The target was a bacterial isopropylmalate/homocitrate/citramalate synthase.

Target sequence: MKGVEIVKAYYNSFNQKDWQGMLDLLDENIRHESNQGDVRVGKEKFTAFLQKMDESYEETLTDMVFLAEETGTRVAVEFVVNGIYKKGEEGLPEAHGQTYVLPAGAFLEVKDGKITRVTTYYNLTLWIELVSK

Starting nanobody sequence: QVQLQESGGGLVQAGGSLRLSCAASGTINSFDRLGWYRQAPGKEREFVATILLGDYTYYADSVKGRFTISRDNAKNTVYLQMNSLKPEDTAVYYCAVAKGVFDTDLYWGQGTQVTVSS

All structures and binding effects described here were predicted by computation, and none was measured.

## Candidate 1: R33F

R33F replaced an arginine in the binder's CDR1 (numbered sequentially along the chain). On the target, R33 formed a salt bridge with E89, hydrogen-bonded to the E90 backbone and lay against L92. The mutation was predicted to be strongly deleterious. No reliable binding mode emerged, probably because phenylalanine could supply neither polar interaction.

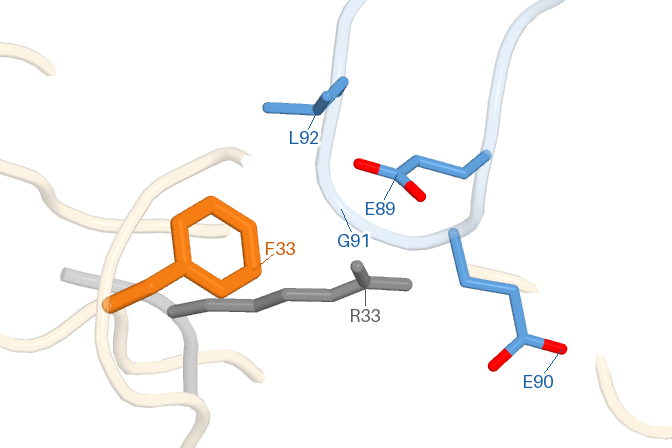
R33F beside target E89, E90 and L92, with the old side chain gray, the new one orange and target residues blue. In every panel, a dashed line is a polar contact in that particular model; the text follows the consensus of the predictions, so the two can differ.

## Candidate 2: T50Y+Y58L

In CDR2, T50 touched target G91, while Y58 rested on target P93 and hydrogen-bonded to S132. T50Y+Y58L was predicted to be highly deleterious, and the binder could not be placed with confidence. Crowding at position 50 or loss of the Y58 hydrogen bond could have been responsible.

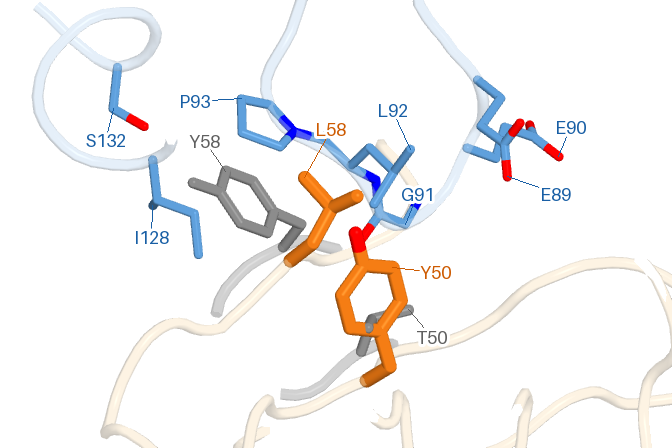
T50Y+Y58L overlaid on the parent's pose, near target G91, P93 and S132.

## Candidate 3: R33H+Y58F

This pair altered the arginine that held target E89 and E90 and the tyrosine that bonded to target S132. A strongly deleterious effect was predicted, with no dependable pose. Histidine is short and mostly uncharged, and phenylalanine lacks a hydroxyl, so both sites may have lost polar contacts.

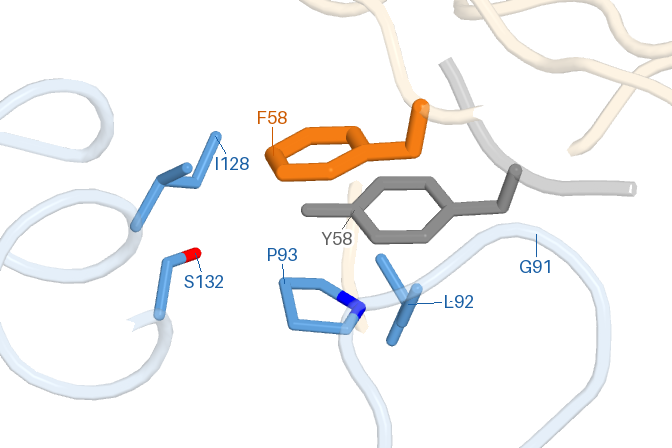
Y58F near target P93, I128 and S132.

## Candidate 4: L52F

L52F enlarged a CDR2 leucine that sat against target L92 and P93. It was predicted to be deleterious. The modelled complex was too uncertain to interpret, although a rigid ring may have fitted this space less well than leucine.

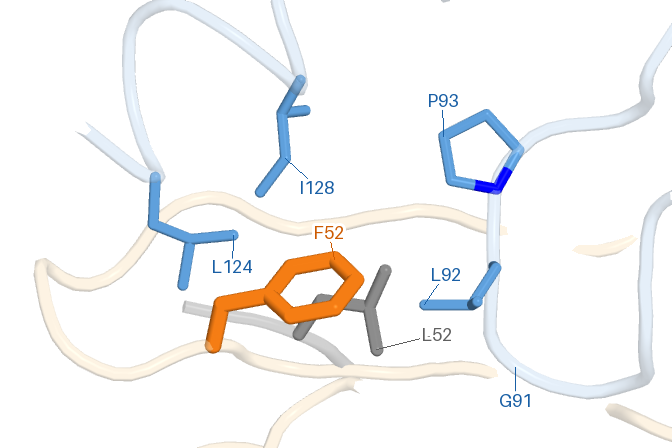
L52F with target L92, P93 and I128.

## Candidate 5: L53I+G100Y

Binder L53, in CDR2, touched target L124, whereas G100, in CDR3, made no consistent contact. L53I+G100Y was predicted to be strongly beneficial and became the parent for subsequent mutations. I53 still touched L124, while Y100 spread over target Q36, G37 and D38 and hydrogen-bonded to the G37 backbone. Glycine leaves its backbone accessible to a flat ring, so this added patch plausibly explained the gain, though neither mutation was tested alone.

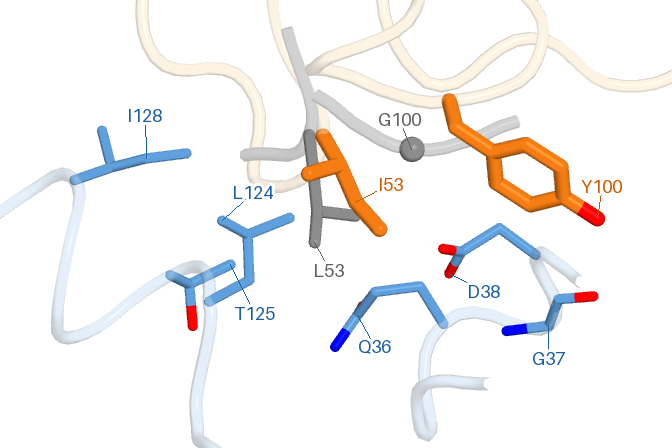
L53I+G100Y with target Q36, G37, D38 and L124.

## Candidate 6: R33M+T50M

Two methionines replaced binder R33, which engaged target E89, E90 and L92, and binder T50, which in this parent hydrogen-bonded to the target's G91 backbone. The combination was predicted to be severely deleterious. No convincing complex formed, presumably because methionine could not reproduce the polar contacts with this acidic loop.

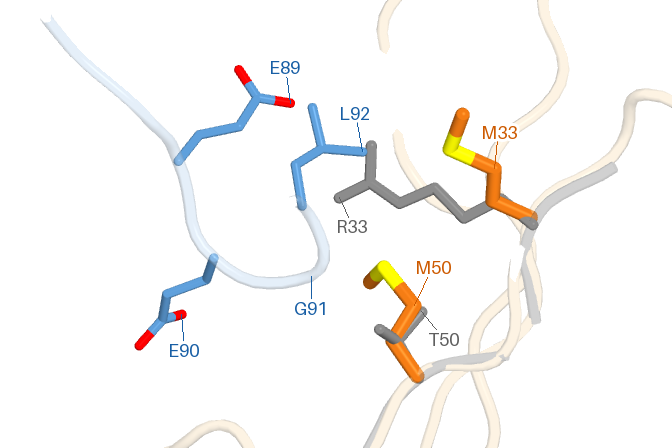
R33M+T50M overlaid on the parent's pose, beside target E89 to L92.

## Candidate 7: Y56Q+F102L

In CDR2, Y56 lay along the target's helical residues T125, I128 and E129. In CDR3, F102 met target L92, L124 and W127. Y56Q+F102L was predicted to be strongly deleterious, leaving the binder's placement uncertain. Removing two aromatic rings probably reduced hydrophobic packing, but their contributions could not be separated.

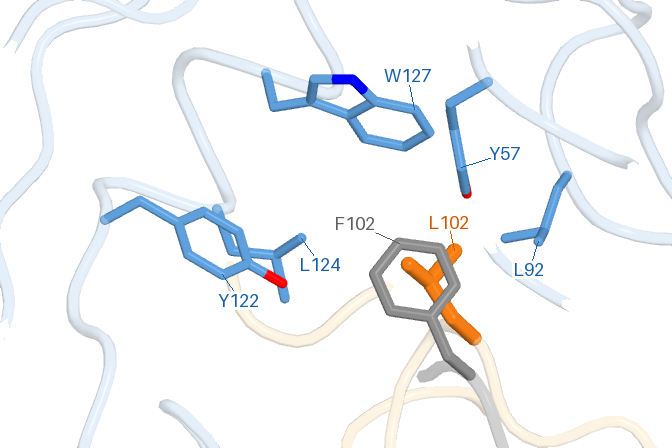
F102L among target L92, Y122, L124 and W127.

## Candidate 8: Y100S+V101F

These neighboring CDR3 mutations changed Y100, which covered target Q36 to D38, and V101, which touched target L124. Together they were predicted to be highly deleterious. S100 contacted only D38, forming a hydrogen bond, while F101 reached target L92, L124, W127 and I128. However, binder R33 and T50 lost their hydrogen bonds to the target backbone, and F102 left target L92. The new ring may have displaced its neighbors, while serine covered less surface.

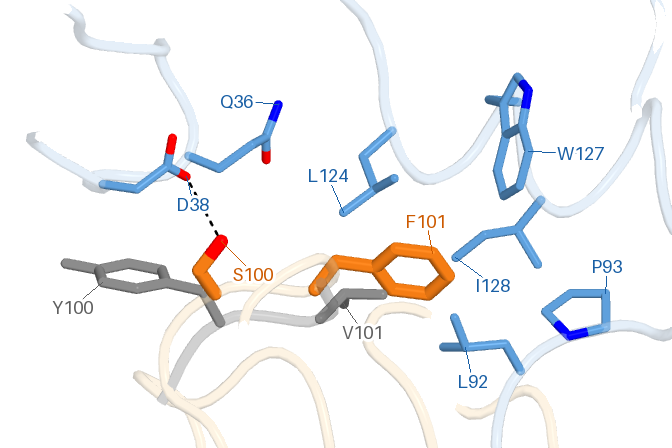
Y100S+V101F with target D38, L92, L124 and W127.

## Candidate 9: L52T+Y56F

In the parent, L52 bridged target L92 and I128, and Y56 contacted target T125, I128 and E129. The prediction for L52T+Y56F was strongly deleterious. T52 merely grazed I128, F56 retained only I128, and the binder's framework residue Y37 gained contact with target E90. The smaller, polar threonine may have left a hydrophobic space underfilled.

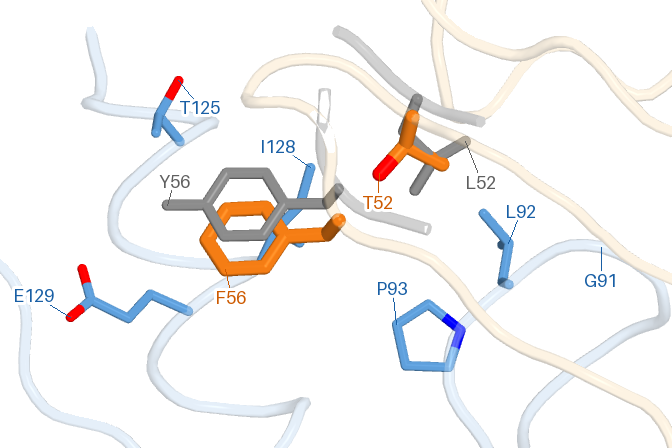
L52T+Y56F near target L92, T125, I128 and E129.

## Candidate 10: Y56F

Y56F alone removed the hydroxyl from the ring lying against target T125, I128 and E129. It was predicted to be beneficial and was carried forward. F56 touched the same three residues, so the contacts did not explain the gain. The comparison did, however, implicate L52T in the previous candidate's decline.

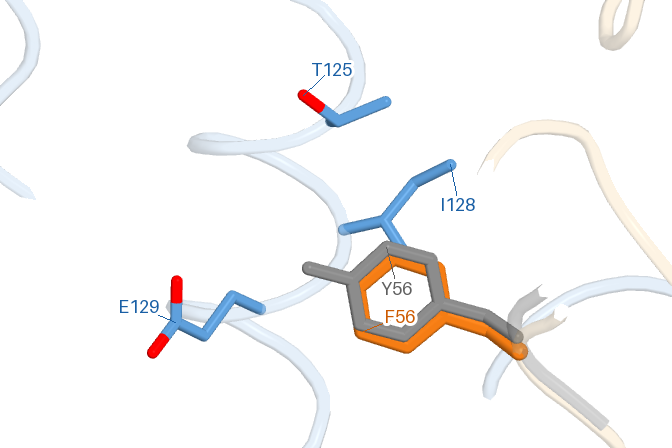
Y56F beside target T125, I128 and E129.

## Candidate 11: Y58Q

Glutamine replaced the binder tyrosine that contacted target P93 and hydrogen-bonded to S132. This was predicted to be deleterious. Q58 only brushed target L92, P93 and E94, and binder F56 exchanged target E129 for P93 and S132. A flexible amide apparently could not replace a ring suited to packing against proline and a hydroxyl able to reach serine.

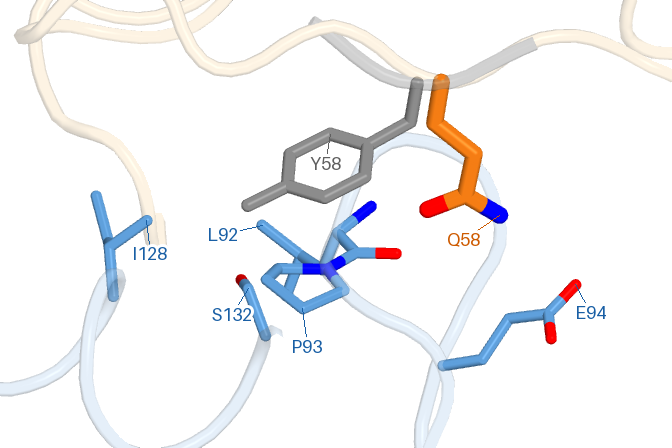
Y58Q with target L92, P93, E94 and S132.

## Candidate 12: F102H

F102H changed the binder ring nestled among target L92, L124 and W127. It was predicted to be strongly deleterious. H102 kept only W127, and a new hydrogen bond from binder Y100 to the target's D38 backbone did not compensate. Histidine was probably too small and polar for this hydrophobic site.

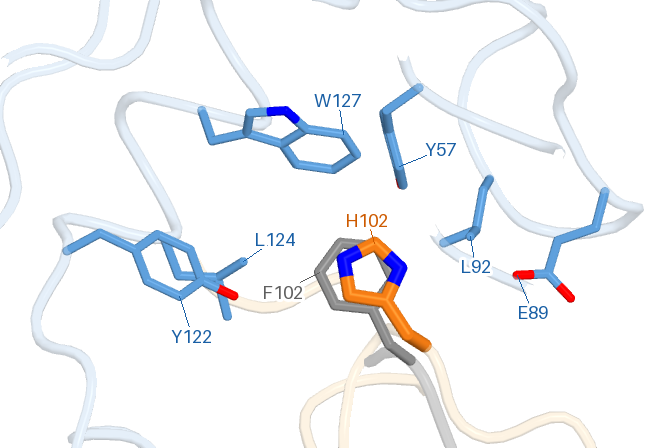
F102H among target L92, L124 and W127.

## Candidate 13: F102M

F102M placed a flexible, nonpolar chain where phenylalanine had met target L92, L124 and W127. The predicted effect was severely deleterious. Again only the W127 contact survived, suggesting that the site needed the breadth of a phenyl ring as well as hydrophobicity.

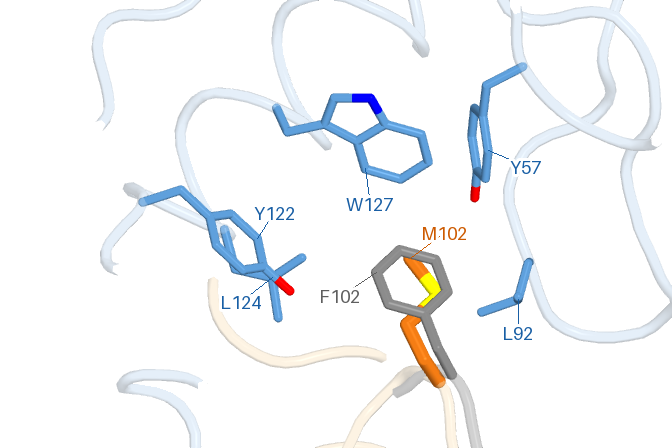
F102M near target L92, Y122, L124 and W127.

## Candidate 14: R33G+F56V

This candidate removed the side chain that engaged target E89, E90 and L92 and shrank the one against target T125, I128 and E129. It was predicted to be highly deleterious and yielded no trustworthy pose. Contacts with both the loop and the helix were probably weakened.

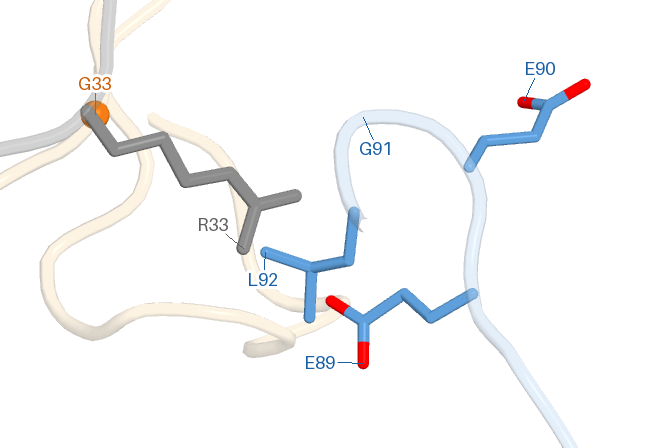
R33G overlaid on the parent's pose, beside target E89, E90 and L92.

## Candidate 15: L52F

L52F was tested in the current parent, where the leucine touched target L92 and I128. Here it was predicted to be strongly deleterious. F52 kept both contacts, and binder Y37 gained contacts with target E90 and G91. Yet the binder lost the R33 salt bridge, the Y58 hydrogen bond and the packing of F47 against target E90. The larger ring seemed to fit only by shifting the surrounding interface.

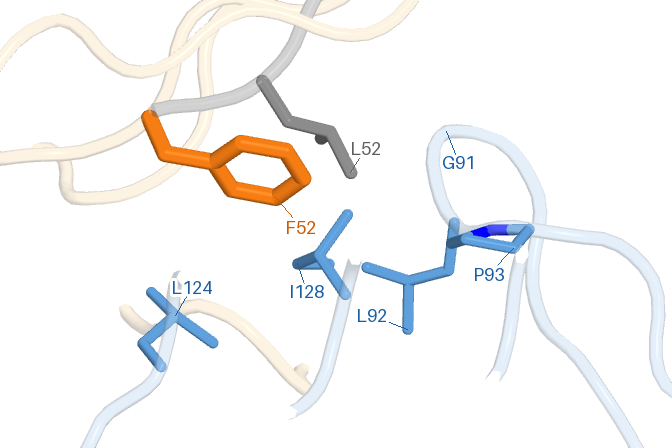
L52F near target L92, P93 and I128.

## Candidate 16: L52F+Y58M

This pair changed binder L52, between target L92 and I128, and binder Y58, the partner of target P93 and S132. It was predicted to be severely deleterious. F52 added P93 to its contacts, and M58 lay along target G91 to P93 without bonding to S132. Binder Y37 touched target E90 and binder R45 formed a salt bridge with it, but R33 lost its bridge to E89. The new contacts apparently could not offset those they replaced.

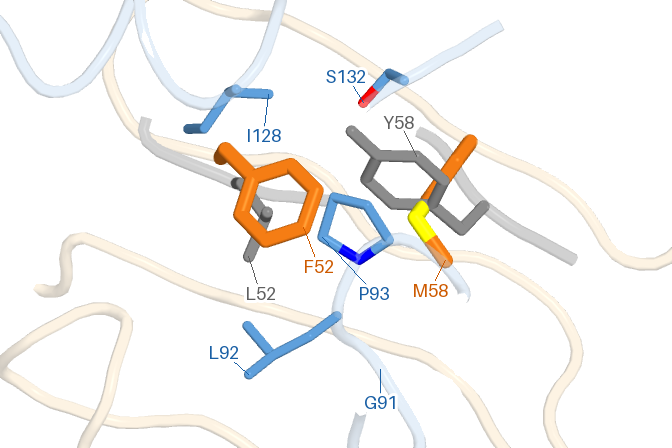
L52F+Y58M with target G91, L92, P93, I128 and S132.

## Candidate 17: R33V+F102D

Valine replaced the arginine paired with target E89, and aspartate replaced the ring against target L92, L124 and W127. The result was predicted to be strongly deleterious, with no well-defined complex. Losing a salt bridge and introducing a charge into a hydrophobic site were both likely costs.

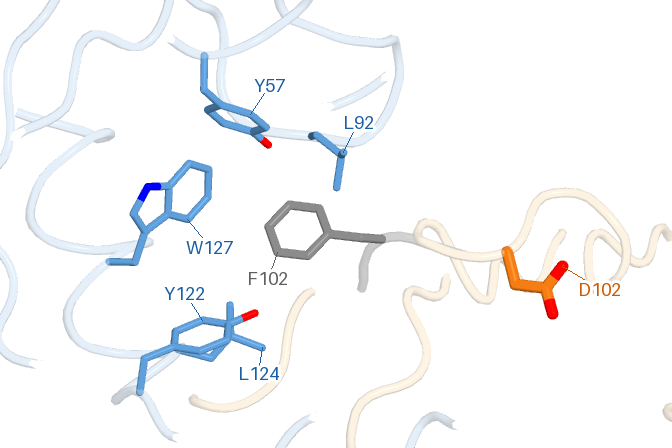
F102D overlaid on the parent's pose, among target L92, L124 and W127.

## The final design

Candidate 10 was the best design overall. Relative to the starting nanobody, its mutations, L53I+Y56F+G100Y, were together predicted to be strongly beneficial, and its interface was modelled with confidence.

Final sequence: QVQLQESGGGLVQAGGSLRLSCAASGTINSFDRLGWYRQAPGKEREFVATILIGDFTYYADSVKGRFTISRDNAKNTVYLQMNSLKPEDTAVYYCAVAKYVFDTDLYWGQGTQVTVSS

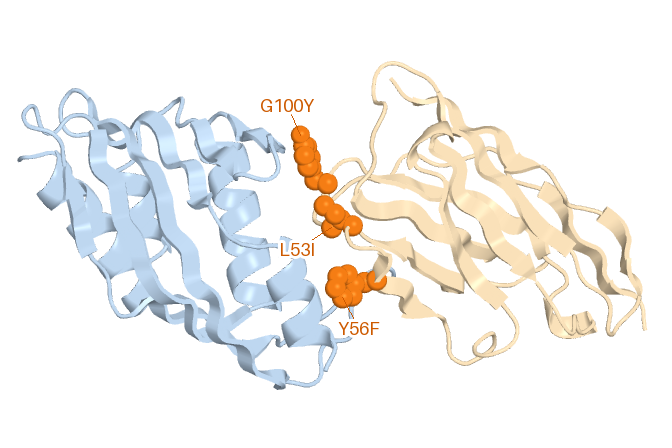
The final complex, with the target pale blue, the binder pale orange and the side chains of L53I+Y56F+G100Y as orange spheres.

At the target's E89 to P93 loop, the predictions favored arginine at binder position 33 for a salt bridge and a backbone hydrogen bond, supported by framework F47 and a small, hydrogen-bonding threonine at 50. Tyrosine was preferred at 58, where it linked target P93 and S132.

Against target L92 and the adjacent helix, the favored binder residues were hydrophobic: phenylalanine at 102 and 56 and leucine at 52, accompanied by the compact I53 and V101. Tyrosine at 100, introduced together with I53, extended the interface to target Q36 to D38.

The predictions argued against smaller or polar residues at binder position 102, a bulky ring or a small polar side chain at 52, and loss of the tyrosine at 58. Every candidate lacking R33 also fared much worse, as did those that gained contacts while disrupting its polar bonds to the acidic loop.